How does a binder grip a surface that mixes small hydrophobic side chains with long charged ones? The site here spans helices, a loop and neighbouring strands, and it sets alanine and valine among arginines and acidic residues. Covering its nonpolar parts can pay well, but any polar group stripped of water along the way needs a new partner.

The target is a bacterial FAD synthase middle domain-containing protein, possibly just one domain of it, and the binder is a nanobody. All structures and binding effects here are computed predictions, with no experiments behind them.

The target sequence: MYIFPGVPEIFRQKFDAIKERFREQPYHLRSVFVRIGEGTLADFLNDLLKNYPLLLLGSYPEFSNPDYKVKVTLESKDGGYLERALTELVARLPRDAVVRIE

The starting nanobody: QVQLVESGGGLVQAGGSLRLSCTASGYTSNIRVMAWYRQAPGKERELVAAIILGRYTMYADSVKGRFTISRDNTKNTVSLQMDSLKPEDTAVYYCNALVRTSGRTGIAEFWGQGTQVTVSS

Structure prediction before any mutation:
């Protein structure tokens, strides 16, 4: 039985970053609910992370809610950084993609 | 091209109020975000408030509850009502717009010339 390295590492890195943030520090959170699927959304999120590399992003598909397809979470210890990232993400998304922002 | 013109700055006593206005002109149909930033001497420019997609508002923590961003009857004019002003609100206030361009993820950013707000003790 052979175990191929590489694939789980992406999930481990994301999980470790989230775990560290929850353990020690208060931080800011915004959610963006979108009606486009994760495949379409991925390019926008990847481009956002190039400009905001310290931002924590989460993507949570919803299969049973007719109003939206994905909940995107943006988290940072720096509220101004988070707010700038949020405005940039929403400005780049297709006009009708955003259902609501929390 | 989008042009942004601010008005309403000035000198006010602490505890007072001012109303800033920003009018966008030119190719305004793809404006996605209109925002107010401010810059105090020796500090970085910071986001104060934004209207996103013409309807969602957000505020910096330092102004929440005191400032209100709103869109007037024309969709190209955005106002910032500033109440309970403090000396630390003293800054040049800039109108900002993010405009979707052609291409998949393209954004253009435009700035006004700024308007001075001075809050005296």
């Amino acid at each position: 039985m052979y175990i191929f390295p590489g694939v789980p590492e992406i999930f481990r890195q994301k999980f470790d970053a989230i775990k560290e943030r929850f353990r020690e520090q208060p931080y800011h959170l915004r959610s963006v609910f979108v009606r486009i699927g994760e495949g379409t959304l991925a390019d926008f999120l990847n481009d956002l992370l190039k400009n905001y590399p310290l931002l924590l992003l989460g993507s949570y598909p919803e299969f049973s809610n007719p109003d939206y397809k994905v909940k995107v979470t943006l988290e940072s210890k720096d509220g101004g950084y988070l707010e700038r990232a949020l405005t940039e993400l929403v400005a780049r998304l297709p006009r009708d993609a955003v259902v609501r922002i929390e | 091209q989008v042009q942004l013109v601010e008005s309403g700055g000035g000198l006010v006593q602490a505890g007072g109020s001012l109303r800033l206005s920003c009018t966008a002109s030119g190719y305004t149909s793809n404006i996605r975000v209109m925002a107010w930033y401010r810059q105090a001497p020796g500090k970085e420019r910071e986001l104060v408030a934004a209207i996103i997609l013409g309807r969602y508002t957000m505020y910096a923590d330092s102004v929440k509850g005191r400032f209100t961003i709103s869109r007037d009857n024309t969709k190209n004019t955005v106002s910032l009502q500033m109440d309970s002003l403090k000396p630390e609100d003293t800054a040049v206030y800039y109108c900002n717009a993010l405009v979707r361009t052609s291409g998949r993820t393209g954004i253009a950013e435009f700035w006004g010339q700024g308007t001075q707000v001075t809050v005296s003790s």

Numbering runs sequentially along each chain and follows no antibody scheme. At the start, the binder's CDR1 lies against the target's Thr87, Ala91 and Arg95, while CDR2 stretches from the helix bearing those first two residues to the strand at Val99 to Ile101. CDR3 covers the target's Arg92 and reaches Asp43, Phe44 and Asp47 on another helix. Each variant adds one mutation to the template, meaning the best design so far, and is compared with it.

The Y56W mutant should bind the target more avidly than the starting template. In CDR2, Tyr56 hydrogen-bonds to the backbone of the target's Val99 and rests against its Arg100 and Ile101. Tryptophan gives up that bond but lies along the whole stretch from Val98 to Ile101. Its broader ring probably suits this surface well enough to outweigh both the lost bond and some packing lost by the binder's Ile52 and Leu53. Trp56 joins the template.

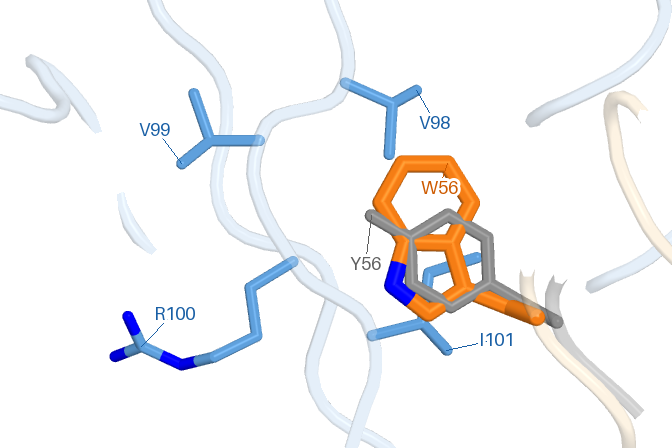
Y56W beside target Val98 to Ile101, with the old side chain gray, the new one orange and target residues blue. Only one of the repeated predictions is pictured each time, with dashes for its possible hydrogen bonds; the text counts only contacts that most of the models share.

For R32K, the forecast is a large loss of affinity. Arg32, in CDR1, hydrogen-bonds to the backbone of the target's Ala91 and Leu93 and leans on Ala91 and Arg95, despite the latter's like charge. With lysine, no reliable bound arrangement emerges. Since the charge is unchanged, what matters is probably arginine's flat guanidinium group, which can span neighbouring carbonyls more readily than a single amine can.

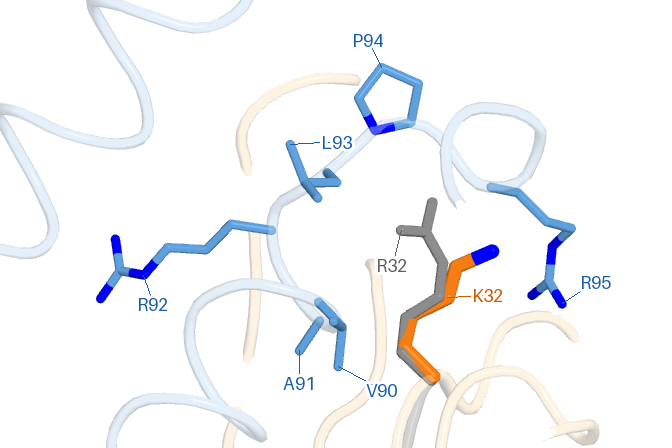
R32K, laid onto the template's pose, with target Val90 to Arg95.

With I107V, the nanobody is predicted to bind about as tightly as the template. Ile107, in CDR3, touches the target's Glu88, Ala91 and Arg92. Valine, one carbon smaller, lets go of Glu88 and keeps the others, suggesting that this particular contact is worth little. The template keeps isoleucine.

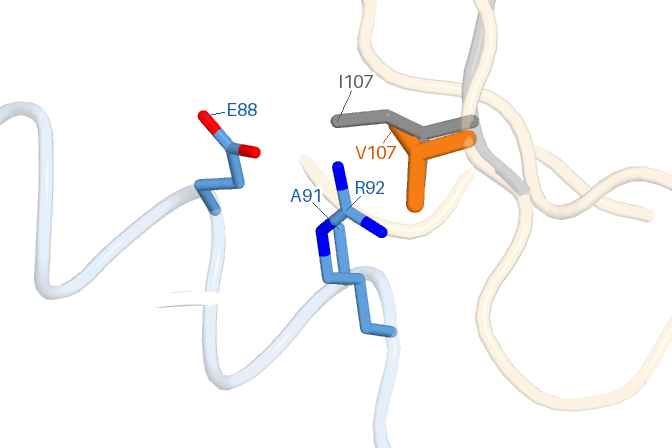
I107V with target Glu88, Ala91 and Arg92.

The N30I mutant should bind far less avidly than the template. Asn30, in CDR1, only grazes the target's Arg95, yet isoleucine leaves the complex without a convincing pose. So faint a contact does not explain the result. Asparagine may help shape the loop that presents the binder's Arg32.

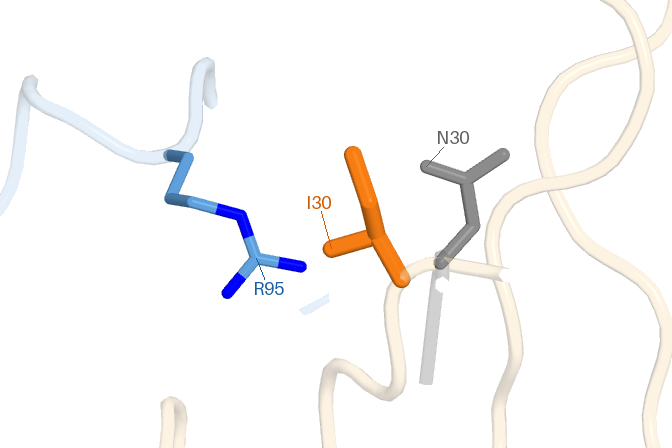
N30I, laid onto the template's pose, near target Arg95.

For S102G, the forecast is little change in affinity. Neither serine nor glycine holds a lasting contact with the target from this CDR3 position. Nearby, the binder's Arg104 gains a salt bridge to the target's Asp47, and Thr105 settles against that residue while losing its hold on Phe44 and Arg92. The binder's Ile107 also leaves the target's Glu88. These exchanges apparently balance out, and serine stays.

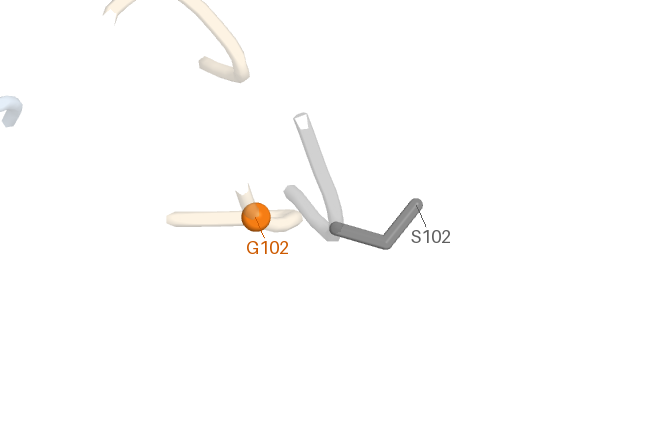
S102G, with no target residue close enough to draw.

With Y59P, the nanobody is predicted to bind more tightly than the template. Tyr59, in CDR2, just brushes the target's Glu83. Proline has no persistent contact at all, and the binder's Thr105 slips off the target's Phe44, so the contacts do not account for the gain. Proline restricts the backbone and might favor a useful local shape, though that is conjecture. Pro59 is carried forward alongside Trp56.

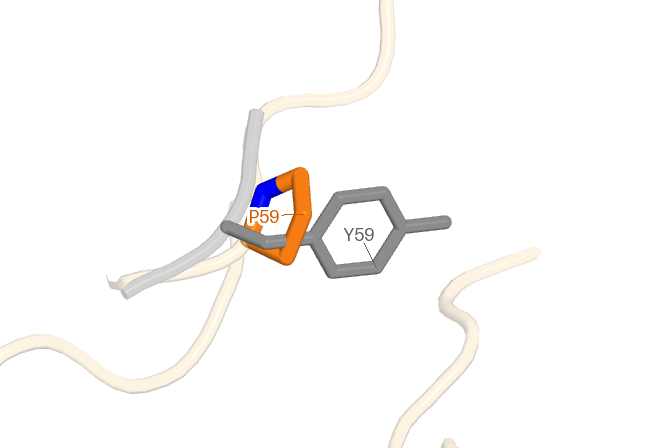
Y59P, with no target residue near enough to show.

The L53V mutant should bind much less avidly than the template. Leu53, in CDR2, rests on the target's Val98, a contact the shorter valine fails to maintain. Other contacts go too: the binder's Trp56 leaves Val98, Ile52 leaves the target's Ile101, and Arg32 loses its bond to Ala91. New packing of the binder's Leu98 on the target's Glu88 does not make up for this. Leucine seems to support a whole cluster of interactions.

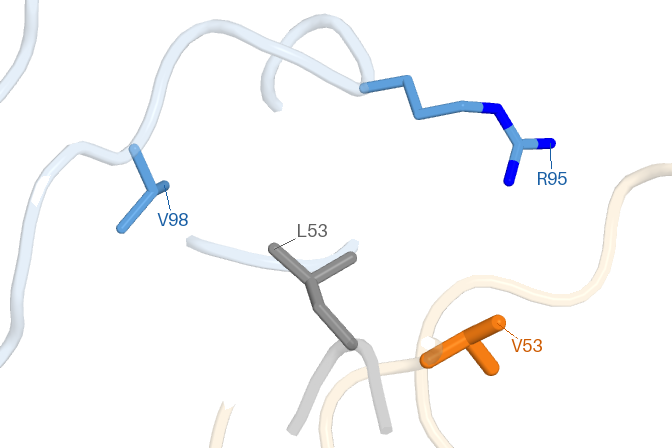
L53V with target Arg95 and Val98.

For R100I, the forecast is a steep fall in affinity. The binder's Arg100, in CDR3, lies against the target's Arg92 and hydrogen-bonds to its backbone. The isoleucine variant has no dependable binding pose. A short, branched hydrocarbon lacks arginine's reach, charge and hydrogen-bond donors, and this mutation alone cannot tell us which loss matters.

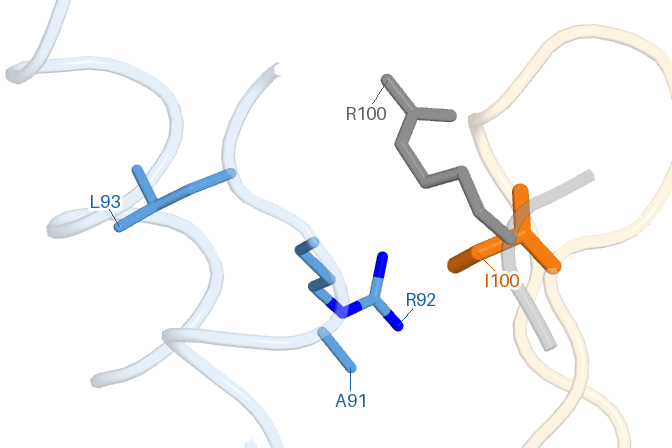
R100I with target Ala91, Arg92 and Leu93.

With L53I, the nanobody is predicted to bind far more loosely than the template. Leucine's contact with the target's Val98 gives way to a complex that cannot be placed with confidence. The two side chains are isomers, but isoleucine branches right beside the backbone, as valine does. Shape therefore appears to matter here, beyond size or hydrophobicity.

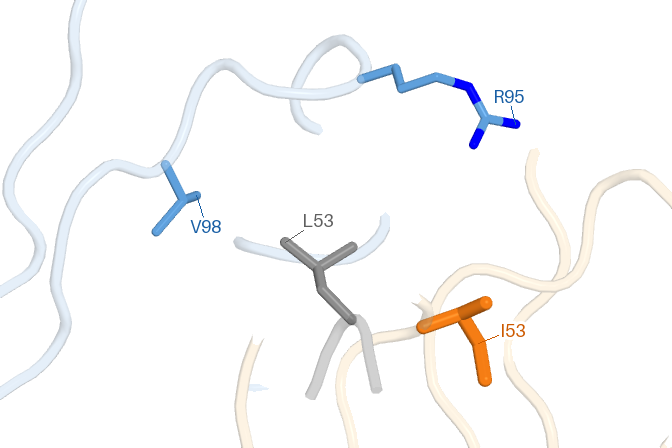
L53I with target Arg95 and Val98.

The R100K mutant should bind more avidly than the template. Lysine still lies against the target's Arg92, though without arginine's hydrogen bond to the backbone. Meanwhile the binder's Leu98 gains packing on the target's Glu88, and Thr105 recovers its contact with Phe44 and its hydrogen bond to Asp47. Taken with the isoleucine result, this suggests that a long, flexible, positive side chain matters more than that bond, and that a slimmer tip lets CDR3 settle better. Lys100 enters the template.

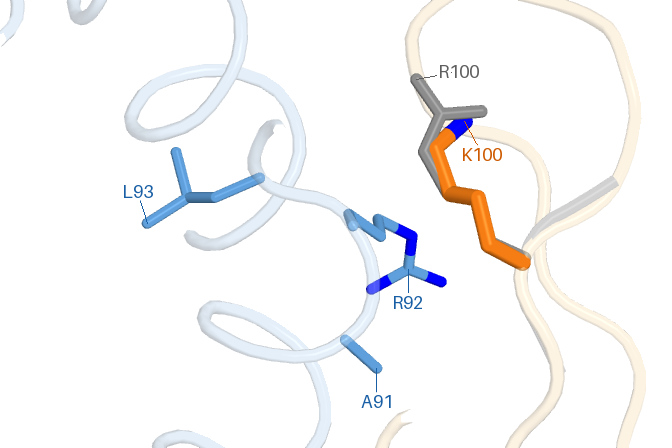
R100K with target Ala91, Arg92 and Leu93.

For L53K, the forecast is a large drop in affinity. In the current template, Leu53 sits against both Val90 and Val98 of the target. Lysine abandons them for a salt bridge with the target's Asp96. The binder also loses a backbone hydrogen bond from Ser29 to the target's Arg95, and the packing of Met58 on the target's Arg30. An ion pair that competes with water is probably poor compensation for well-fitted hydrophobic contact.

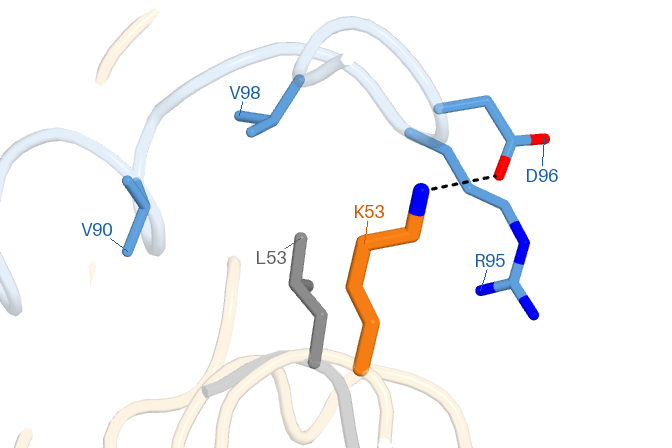
L53K with target Val90, Arg95, Asp96 and Val98.

With I107E, the nanobody is predicted to bind much more loosely than the template. Isoleucine covers the target's Ala91 and Arg92, whereas glutamate yields no trustworthy pose. One might expect it to pair with Arg92, but the target's Glu88 is also close. Repulsion from that acid, or the cost of drying a carboxylate against Ala91, could be responsible.

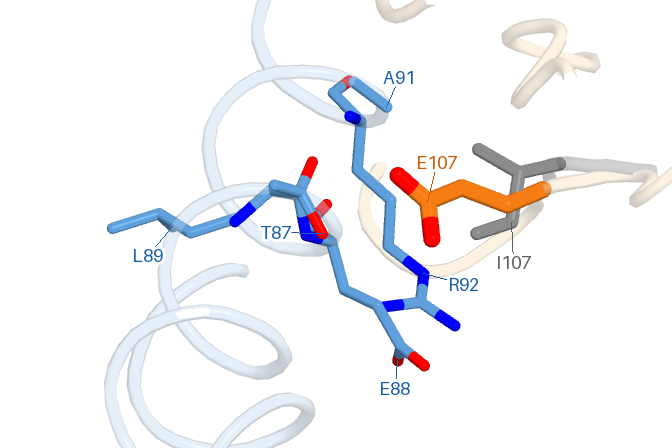
I107E, laid onto the template's pose, with target Thr87, Glu88, Ala91 and Arg92.

The M58W mutant should bind far less avidly than the template. Met58, in CDR2, fits against the target's Arg30, Glu83 and Leu86. Tryptophan keeps these contacts, adds Ile101 and Glu102, and hydrogen-bonds to Glu83, but the binder's Ser29 loses its bond to the target's Arg95. The local contacts do not explain the loss. The rigid ring may nudge the whole nanobody out of position, a reminder that touching more of the target need not mean fitting it better.

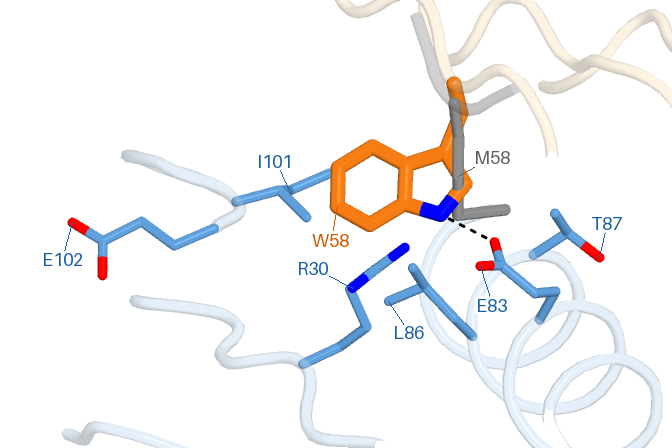
M58W with target Arg30, Glu83, Leu86, Thr87, Ile101 and Glu102.

For V33L, the forecast is a sharp decline in affinity. Valine and leucine both meet the target's Thr87 from this CDR1 position. With leucine, however, the binder's Ser29 loses its bond to the target's Arg95 and Leu98 parts from Glu88. The longer side chain plausibly props the surfaces apart, at a cost greater than any benefit from separating the binder's Asp61 and the target's like-charged Glu83.

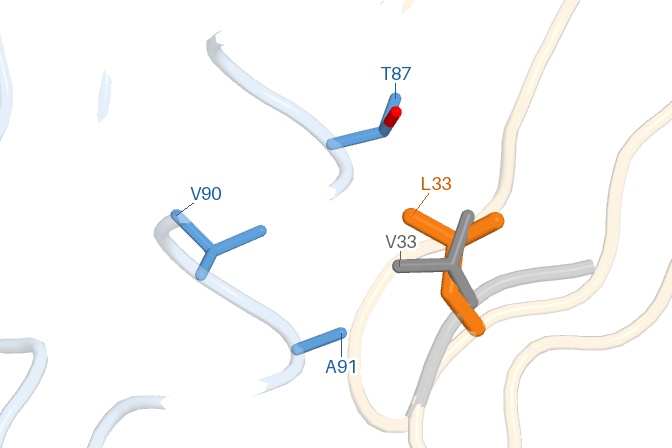
V33L with target Thr87, Val90 and Ala91.

With I107R, the nanobody is predicted to bind about as tightly as the template. Arginine gives up isoleucine's contact with the target's Ala91, still rests on Arg92 and forms a salt bridge with Glu88. It also brings positive charge near Arg92, while the binder's Glu109 approaches the negative Glu88. Attraction and repulsion seem to cancel, consistent with a position that accepts a base but not an acid. Isoleucine stays.

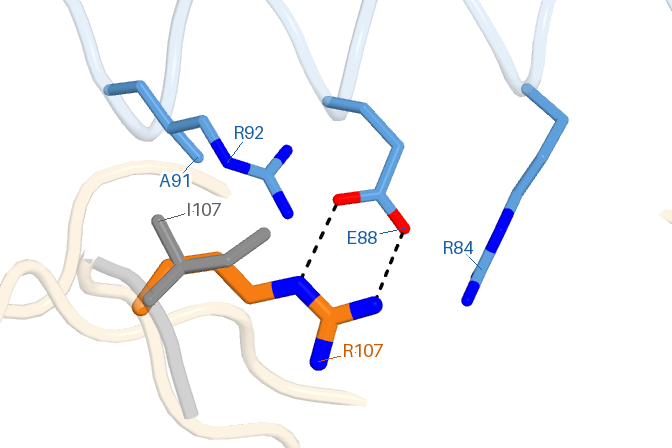
I107R with target Arg84, Glu88, Ala91 and Arg92.

The L53T mutant should bind less avidly than the template. Small, polar threonine holds neither of leucine's partners, the target's Val90 and Val98, and the binder's Trp56 loses its contacts with Val98 and Ile101. The predicted loss is milder than for the other replacements here, perhaps helped by a hydrogen bond from the binder's Lys100 to the backbone of the target's Arg92. Leucine's reach and shape again seem hard to replace.

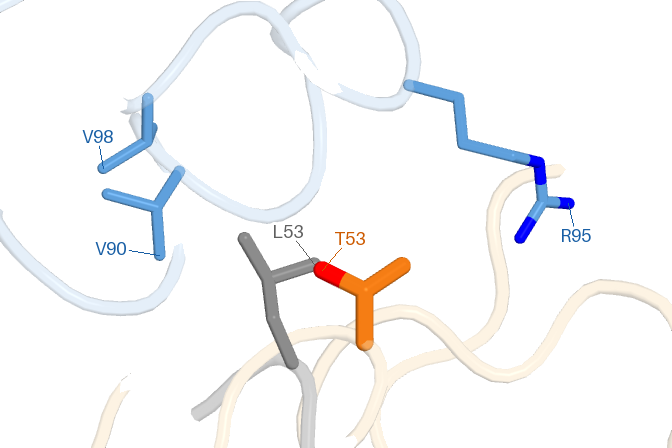
L53T with target Val90, Arg95 and Val98.

For S29E, the forecast is essentially unchanged affinity. Ser29, in CDR1, hydrogen-bonds to the target's Arg95 through its own backbone, and glutamate does the same. The new carboxylate forms no salt bridge, so it presumably adds little, and serine is retained.

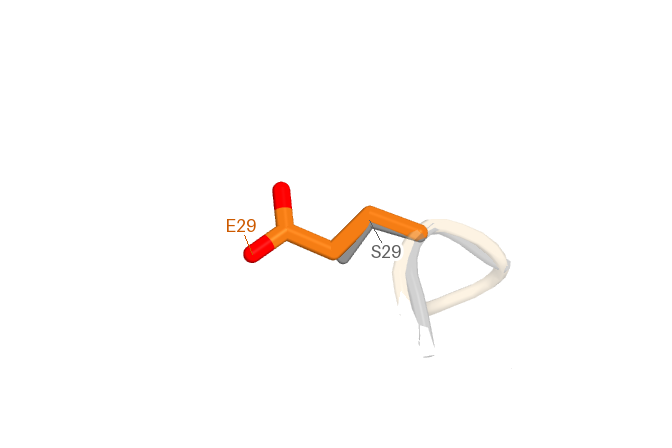
S29E, with no target residue close enough to draw.

With S29D, the nanobody is predicted to bind about as tightly as the template. The shorter acid also preserves the backbone bond to the target's Arg95, and a new hydrogen bond between the binder's Asp61 and the target's His28 brings no clear benefit. A main-chain interaction can be indifferent to the side chain attached. Serine stays.

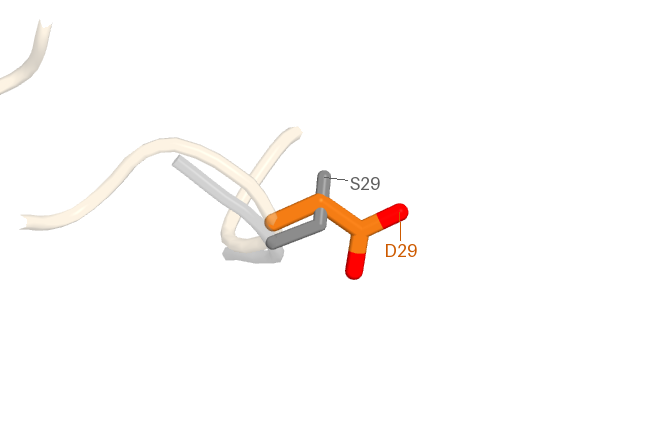
S29D, with no target residue near enough to show.

The best design overall carries Y56W, Y59P and R100K. It has a confidently modelled interface and is predicted to bind far better than the starting nanobody.

Its sequence: QVQLVESGGGLVQAGGSLRLSCTASGYTSNIRVMAWYRQAPGKERELVAAIILGRWTMPADSVKGRFTISRDNTKNTVSLQMDSLKPEDTAVYYCNALVKTSGRTGIAEFWGQGTQVTVSS

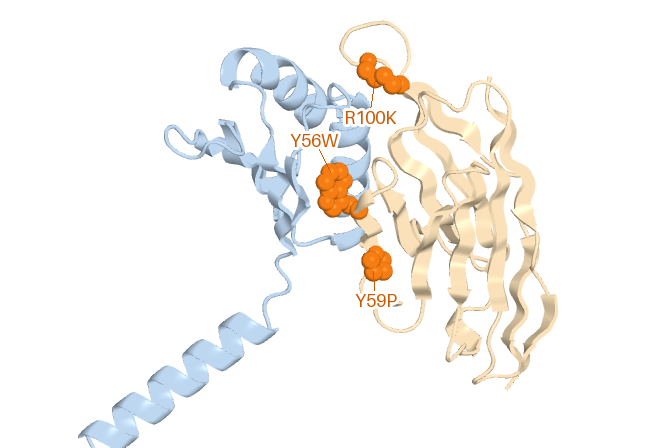
The final complex, with the target pale blue, the binder pale orange and the side chains that differ from the start as orange spheres.

For this target, the predictions favor closely fitted hydrophobic contact from CDR2: leucine at binder position 53 against the target's Val90 and Val98, broad tryptophan at 56 along the target's Val98 to Ile101, and flexible methionine at 58. Proline is favored at 59, although it makes no steady contact. In CDR1, they favor arginine at 32 to engage the backbone of the target's Ala91 and Leu93, compact valine at 33 against Thr87, and keeping asparagine at 30.

In CDR3, lysine is the preferred residue of those tried at binder position 100, beside the target's Arg92. The binder's Arg104 and Thr105 tie the loop to the target's Asp43, Phe44 and Asp47, though neither is tested by mutation. There is some freedom at binder positions 29 and 102, and 107 accepts isoleucine, valine or arginine.

The predictions argue against replacing the binder's Leu53 or Arg32 even with close relatives, adding bulk at 33 or 58, putting isoleucine at 30 or 100, and placing an acid at 107. Throughout, they favor a side chain that preserves its neighbours' fit over one that merely adds a salt bridge or hydrogen bond.